# Designing a minibinder for the toxin component of a bacterial toxin-antitoxin system

Target sequence: MEIHWSDEKNDLLKQKFGFGFERIVIALSEGMLLDDRRHVNIERYAHQRQLVVEIEGYAFIVPYVETERGVFLKTFFPSRKAVRSREQEQTWQ

Starting binder: MFRRFRALQRRLFEELIKRSNDSEAIKKFATAFANTAARARREGLSDEERISDFQNEVRRLARENPSDDFKLIEKIALEVARELQ

The two are predicted to dock like this:
Amino acid sequence: MEIHWSDEKNDLLKQKFGFGFERIVIALSEGMLLDDRRHVNIERYAHQRQLVVEIEGYAFIVPYVETERGVFLKTFFPSRKAVRSREQEQTWQ
Amino acid sequence: MFRRFRALQRRLFEELIKRSNDSEAIKKFATAFANTAARARREGLSDEERISDFQNEVRRLARENPSDDFKLIEKIALEVARELQ
Repeated sequence: MEIHWSDEKNDLLKQKFGFGFERIVIALSEGMLLDDRRHVNIERYAHQRQLVVEIEGYAFIVPYVETERGVFLKTFFPSRKAVRSREQEQTWQ
Repeated sequence: MFRRFRALQRRLFEELIKRSNDSEAIKKFATAFANTAARARREGLSDEERISDFQNEVRRLARENPSDDFKLIEKIALEVARELQ
């Protein structure tokens, strides 16, 4: 599986949030994936999916598309929802 | 040990991001990082096996991408791995 993203978008996300897609990959490798779902507007975005990942107690939504060899991460933005305790994140692996 | 292993992986990735200006090197490492995590889950690897698998993958990347960035990544991985002991 290959993971790709736009470098220009990543620079913008770093300016806005202080981190980019690299931090999303770290969260995924740490088992902090809360959800992987279809886009809510499937008629307009039928080929898009969303990851929901936890970073330092906060949920982030990560729209992405599947590619022939992996995934392309489009962007991310925070969810307002509180997330579970950090102690529990270790038991999922 | 598993929490310390994840801390090692995270520190290595953060050092790569900090020191490298090569976005393709970062994406290759991200790919390898995700693939080793997925393999460990799929195969039920022990903590020692996960650490060895990750170290082997870092060495493979450094061998296949003979750049100063990947040589540095390999060196940092060895230094941080010794801190886990």

All structures and binding outcomes here are computed predictions, with no experimental measurements behind them.

## I to V at position 17, K to E at position 27

Problem: Binder I17, in helix 1, rests against target E22. Binder K27, in helix 2, packs against target W5, hydrogen bonds to its backbone and forms a salt bridge with target D7. Are these replacements likely to reinforce the interaction?

Solution: No, they likely undermine it. The mutant has no reliable pose. Glutamate may repel target D7, though neither replacement is tested alone.

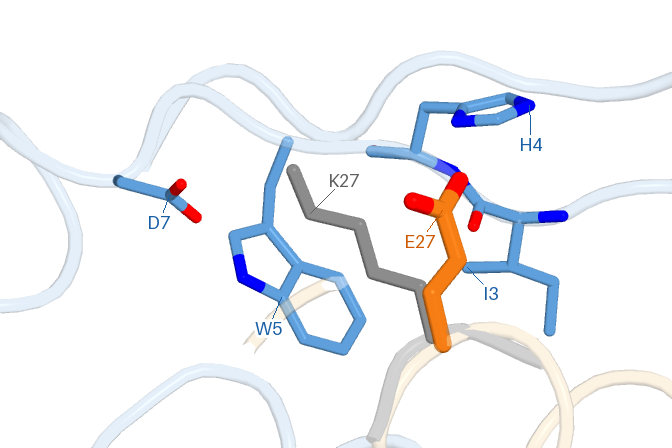
K to E at position 27, overlaid on the parent pose near target W5 and D7, with the old side chain gray, the new orange and target residues blue. Dashes in these pictures mark polar contacts in a single prediction; the discussion ignores those that don't recur across predictions.

## A to Q at position 34

Problem: Binder A34, in helix 2, grazes target M1 and I3. What is the predicted binding outcome of glutamine here?

Solution: No meaningful shift. Glutamine reaches target I3 and W92, suggesting room for a larger side chain.

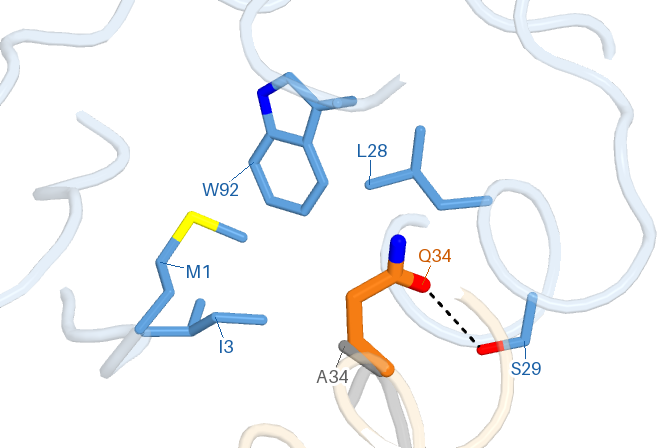
A to Q at position 34, beside target I3 and W92.

## R to E at position 6, E to R at 14, I to V at 26, K to R at 27

Problem: Binder R6 packs and hydrogen bonds with target E30 and Q93, while binder E14 brushes target I26. Binder I26 meets target W5 and E22, and binder K27 holds target W5 and D7. Do these replacements undermine what the parent sequence does well?

Solution: Yes, severely, in the prediction. No convincing complex emerges. Arginine keeps the charge at position 27, but the other changes obscure whether it fits.

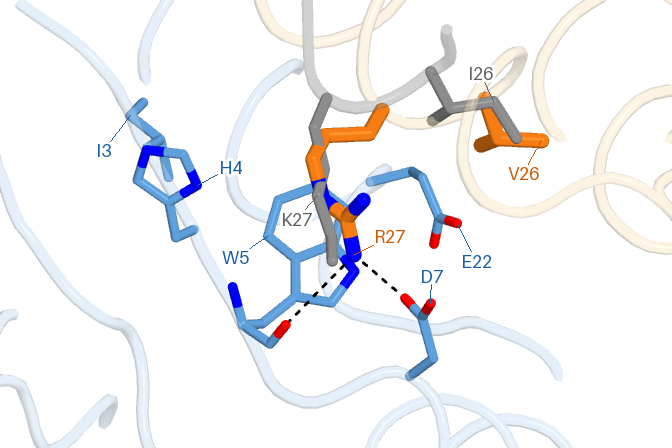
K to R at position 27 and I to V at 26, near target W5, D7 and E22.

## F to G at position 2

Problem: Binder F2, in the opening loop, just reaches target Q93. Is glycine likely to reinforce the interaction?

Solution: No, it likely leaves it as is. Glycine makes no lasting contact, and binder R6 loses its hydrogen bond to the target E30 backbone. Both the ring and that bond appear dispensable.

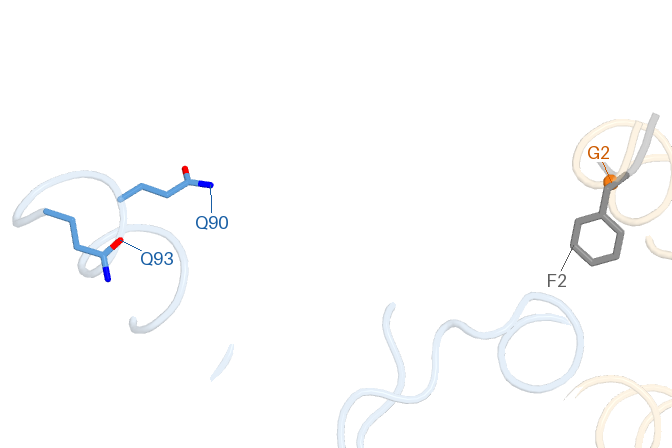
F to G at position 2, near target Q90 and Q93.

## F to Y at position 2, K to L at 27, A to S at 34, N to S at 35

Problem: Binder F2 and A34 touch the target lightly. Binder K27 holds target W5 and D7, and binder N35 hydrogen bonds to the target M1 backbone. What is the predicted outcome of replacing all four?

Solution: A large reduction, with no dependable pose. Leucine cannot make lysine's polar contacts, one plausible cause among several.

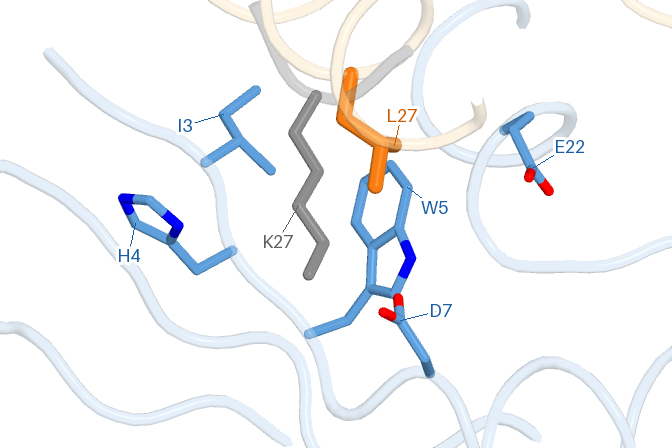
K to L at position 27, overlaid on the parent pose near target W5 and D7.

## F to Y at position 2, R to T at 3, R to Y at 10, T to I at 31

Problem: Binder F2 skims target Q93, and binder R3 has no stable contact. Binder R10, in helix 1, lies against target I26 and pairs with target E30, near the like-charged target R23. Binder T31, in helix 2, packs against target E2 and hydrogen bonds to the target I3 backbone. Does this set undermine the parent sequence's strengths?

Solution: Yes, predicted binding falls sharply, and the pose is uncertain. Losing the charge at position 10 or the hydroxyl at 31 could be responsible.

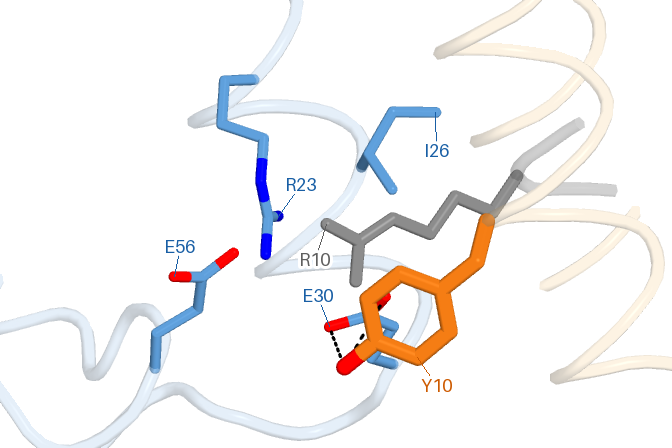
R to Y at position 10, near target R23, I26 and E30.

## R to Y at position 6, T to N at position 31

Problem: Binder R6, in helix 1, engages target E30 and Q93, and binder T31 meets the target strand at E2 and I3. Is this pair likely to reinforce the interaction?

Solution: No, it likely undermines it, leaving no trustworthy pose. Asparagine is polar but may not match threonine's geometry, and tyrosine could also contribute.

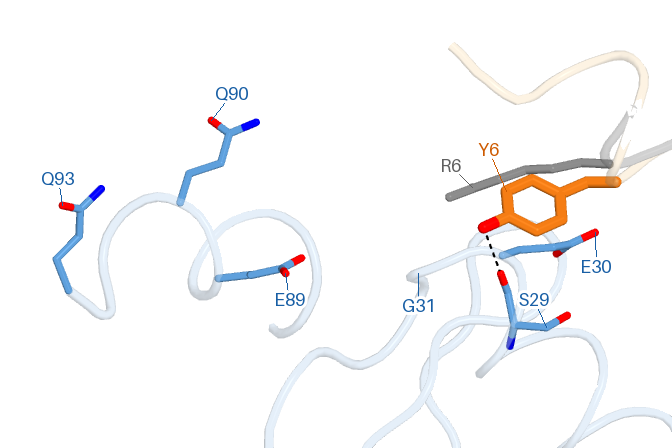
R to Y at position 6, near target E30 and Q93.

## A to V at position 32, D to N at position 53

Problem: Neither binder A32, in helix 2, nor binder D53, in helix 3, touches the target consistently. What is the predicted binding outcome of these replacements?

Solution: An improvement, and this mutant becomes the parent sequence. Neither new residue contacts the target steadily, so contacts do not explain the gain.

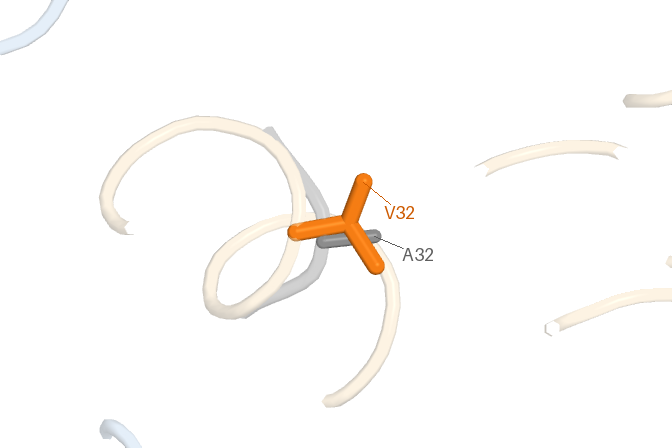
A to V at position 32, with no target residue close enough to show.

## A to F at position 30

Problem: Binder A30, in helix 2, nestles against target W5 and V25. Does phenylalanine undermine that fit?

Solution: Yes, predicted binding drops steeply, with no credible pose. The ring is hydrophobic like its neighbours but probably too bulky for the gap.

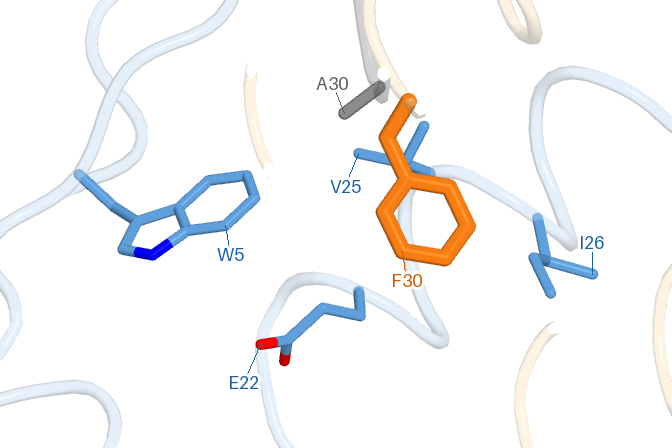
A to F at position 30, beside target W5 and V25.

## E to K at position 14, K to I at position 27

Problem: Binder E14, in helix 1, grazes target I26, and binder K27 holds target W5 and D7. Is this pair likely to reinforce the interaction?

Solution: No, it likely undermines it greatly. The pose is unresolved. Isoleucine has no charge to offer target D7, though the reversal at position 14 may also matter.

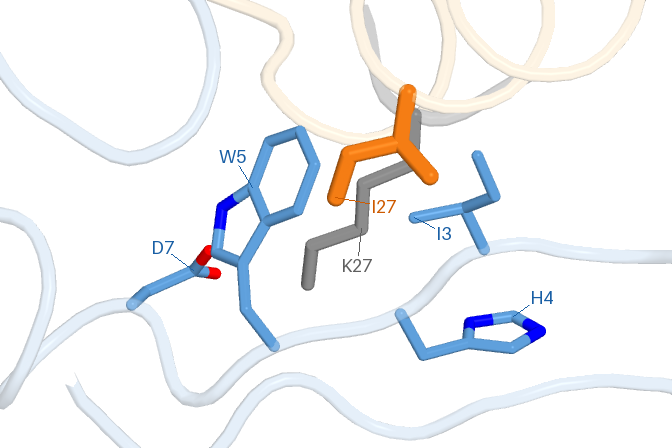
K to I at position 27, overlaid on the parent pose near target W5 and D7.

## S to W at position 23, K to M at position 27

Problem: In helix 2, binder S23 hydrogen bonds to target D7, the salt bridge partner of binder K27. What is the predicted outcome of replacing both?

Solution: A large reduction, without a reliable pose. Methionine approximates lysine's shape, but the mutant gives up both small-hydroxyl and charged partners for target D7, which may explain the loss.

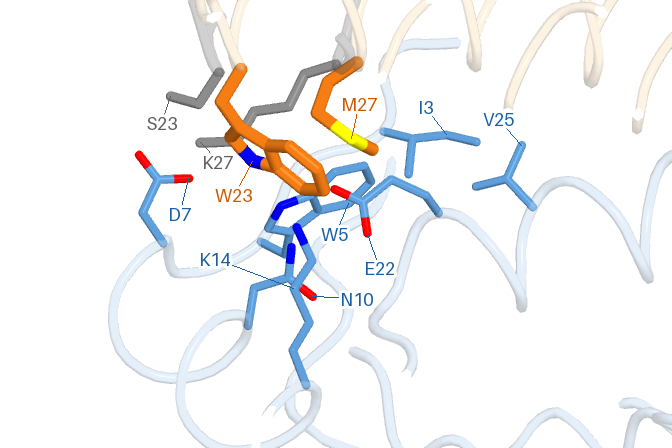
S to W at position 23 and K to M at 27, overlaid on the parent pose near target W5 and D7.

## A to G at position 30

Problem: The methyl group of binder A30 sits against target W5 and V25. Does removing it undermine what the parent sequence does well?

Solution: No, it is predicted to build on it, and this mutant becomes the parent sequence. Glycine only brushes target V25, and some packing by binder R6, I26 and F33 disappears. However, the binder A34 backbone gains a hydrogen bond to target S29, and binder R41 gains one to that residue's backbone. Less bulk may let helix 2 settle closer, consistent with the phenylalanine result.

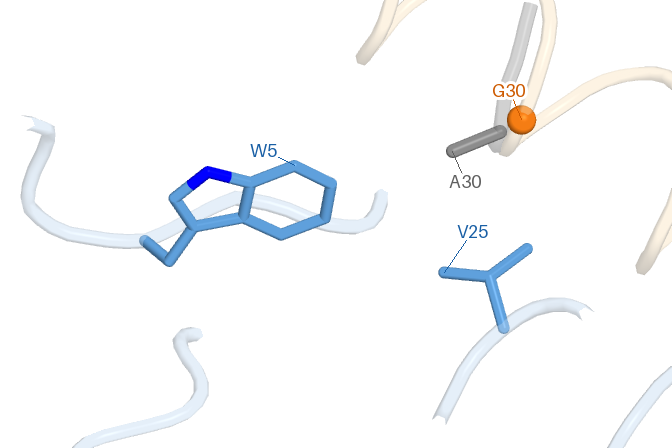
A to G at position 30, beside target W5 and V25.

## F to V at position 33

Problem: Binder F33, in helix 2, lies against I26 and S29 of a target helix. Is valine likely to reinforce the interaction?

Solution: No, it likely undermines it badly. Valine meets target V25 and S29, and binder R6 and N35 gain contacts. But binder A34 loses its hydrogen bond to target S29, and binder R41 loses those to the target L28 and S29 backbone. In this sequence, the ring may keep the helix seated.

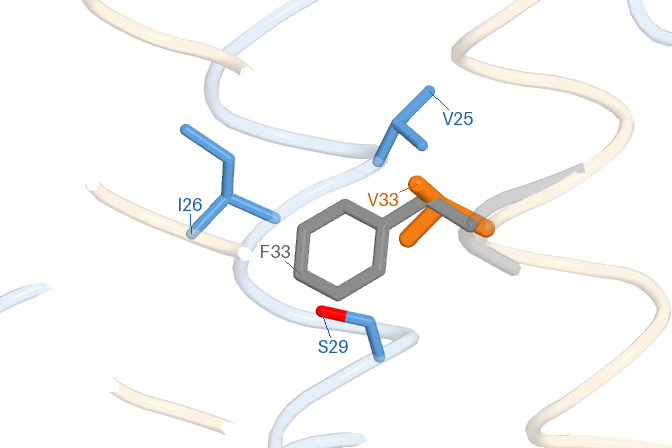
F to V at position 33, near target V25, I26 and S29.

## T to I at position 31

Problem: Binder T31 packs against target E2 and hydrogen bonds to the target I3 backbone. What is the predicted binding outcome of isoleucine alone?

Solution: A large reduction, and no convincing pose. Isoleucine is branched like threonine but larger and lacks the hydroxyl. Together with the asparagine mutant, this suggests the strand needs a compact, precisely placed hydrogen-bonding group.

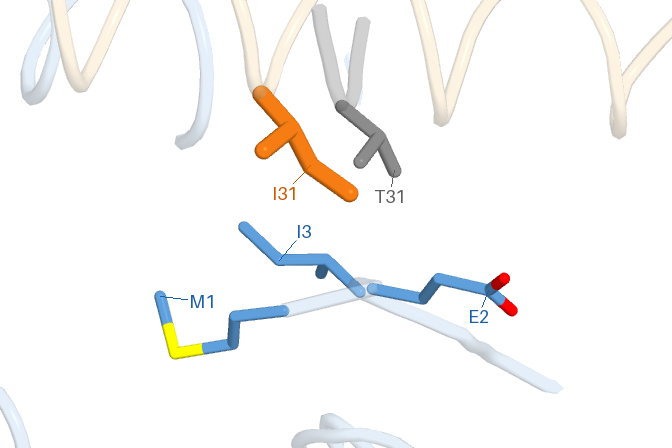
T to I at position 31, beside target E2 and I3.

## F to Y at position 13, A to V at position 34

Problem: Binder F13, in helix 1, covers target E22, V25 and I26. The binder A34 backbone hydrogen bonds to target S29. Does this pair undermine the parent sequence's strengths?

Solution: No, it keeps pace in the prediction, and the parent sequence stays. Tyrosine covers the same patch, valine reaches target I3, V25 and W92, and binder R6 bonds to the target E30 backbone. Binder R41 loses its hydrogen bonds to target L28 and S29, so gains and losses may cancel.

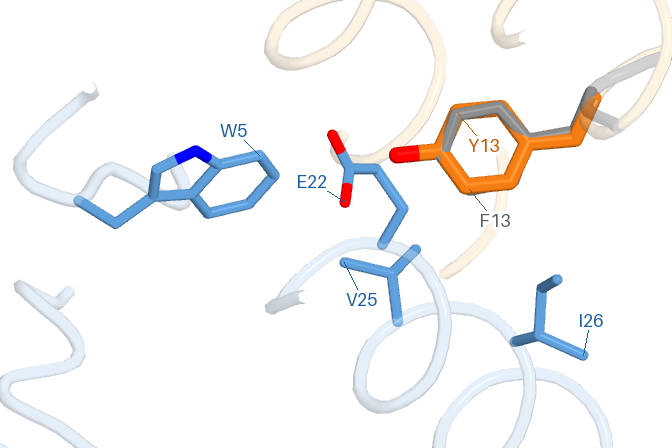
F to Y at position 13, against target E22, V25 and I26.

## K to A at position 27

Problem: Binder K27 lies along target W5, bonding to its backbone and pairing with target D7. Is alanine likely to reinforce the interaction?

Solution: No, it likely undermines it severely, leaving no dependable pose. This replacement isolates the lysine, whose long chain and charged tip both appear well matched to the site.

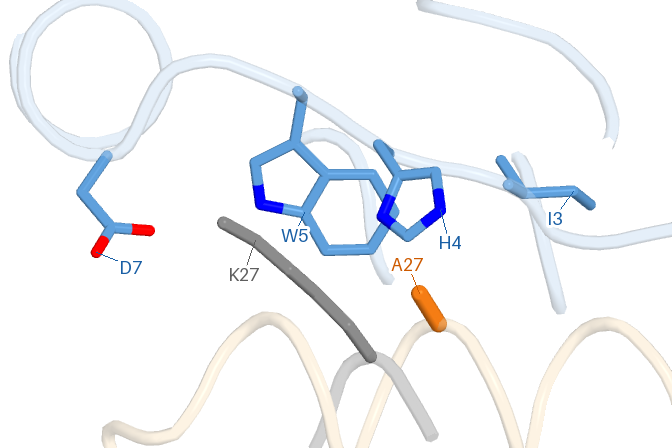
K to A at position 27, near target W5 and D7.

## F to H at position 2, I to V at 17, F to V at 33, A to V at 34

Problem: Binder F2 has no lasting contact, and binder I17 meets target E22. Binder F33 rests against target I26 and S29, and the binder A34 backbone bonds to target S29. What is the predicted outcome of this combination?

Solution: An improvement, giving a new parent sequence. Binder H2 makes no steady contact, V17 still meets target E22, and V33 only grazes target S29. Binder V34 packs against target I3, V25 and L28, while binder E14 now rests on target I26. Added bulk at position 34 may offset the smaller side chain at 33, which was costly alone, but no single replacement can take the credit.

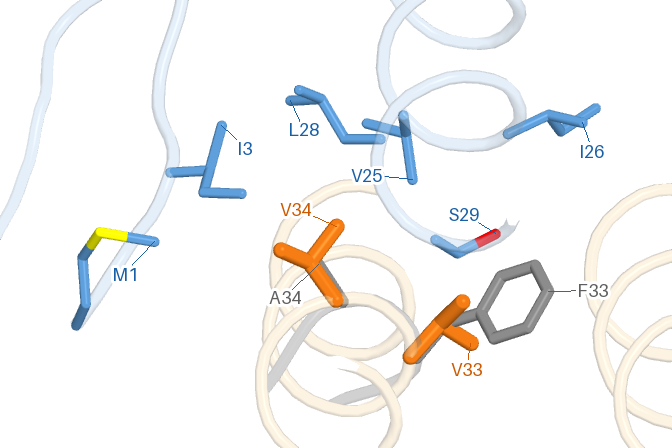
A to V at position 34 and F to V at 33, near target I3, V25, L28 and S29.

## F to E at position 13, V to G at position 17

Problem: Binder F13 covers target E22, V25 and I26, and binder V17 adjoins target E22. Do these replacements undermine what the parent sequence does well?

Solution: Yes, heavily, according to the prediction, and no credible pose remains. Glutamate puts a negative charge by target E22 and a hydrophobic patch, while glycine removes packing and may loosen helix 1. Either could be responsible.

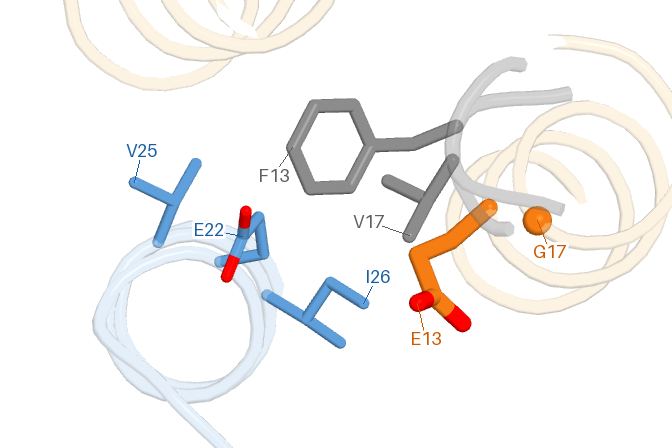
F to E at position 13 and V to G at 17, near target E22, V25 and I26.

## Q to M at position 9, R to K at position 10

Problem: In helix 1, binder Q9 skims target S29. Binder R10 meets target I26 and pairs with target E30, close to target R23. Is this pair likely to reinforce the interaction?

Solution: No, it likely undermines it greatly. Methionine makes no stable contact, yet lysine keeps both the packing and the salt bridge. The contacts do not account for so large a loss.

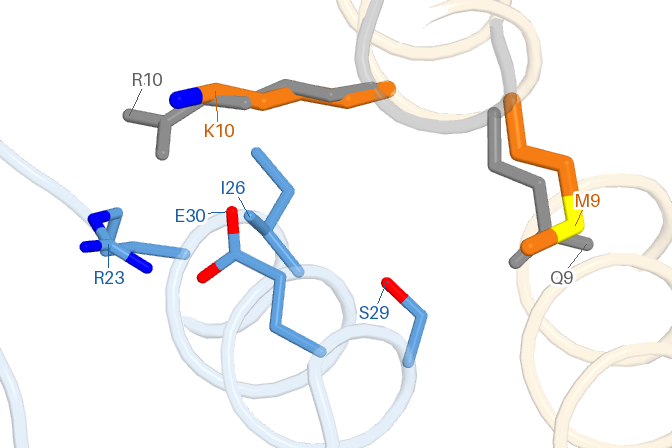
R to K at position 10 and Q to M at 9, near target I26, S29 and E30.

## The resulting design

The best design carries F to H at position 2, I to V at 17, A to G at 30, A to V at 32, F to V at 33, A to V at 34 and D to N at 53. Its modelled interface is confident, and it is predicted to bind far better than the starting binder.

Final binder: MHRRFRALQRRLFEELVKRSNDSEAIKKFGTVVVNTAARARREGLSDEERISNFQNEVRRLARENPSDDFKLIEKIALEVARELQ

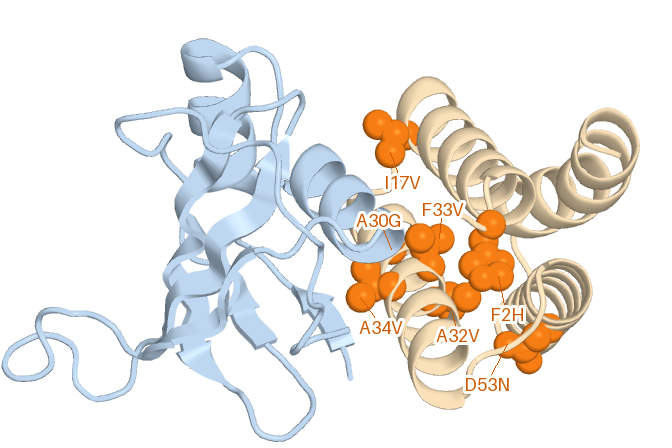
The whole final complex, with the target pale blue, the binder pale orange and side chains that differ from the start as orange spheres.

## What this target wants from a binder

The predictions favor precise polar contacts along binder helix 2. Keep lysine at position 27 for target W5 and D7, and threonine at 31 for the target strand. Every mutant altering either fares worse, although only alanine at 27 and isoleucine at 31 are tested alone. Binder S23, N35 and R41 add hydrogen bonds to target D7 and the backbone of target M1, L28 and S29.

Position 30 favors minimal bulk, with glycine best among those tried. Valine at 34 suits the hydrophobic patch of target I3, V25 and L28, but it accompanies a predicted gain only alongside replacements at 2, 17 and 33.

On binder helix 1, the predictions favor an aromatic ring at 13 over target V25 and I26, a hydrophobic side chain at 17, and arginine at 10 facing target E30, though these are only tested in combinations. Avoid a large residue at 30, shrinking 33 on its own, and acidic side chains facing target D7 from position 27 or target E22 from position 13.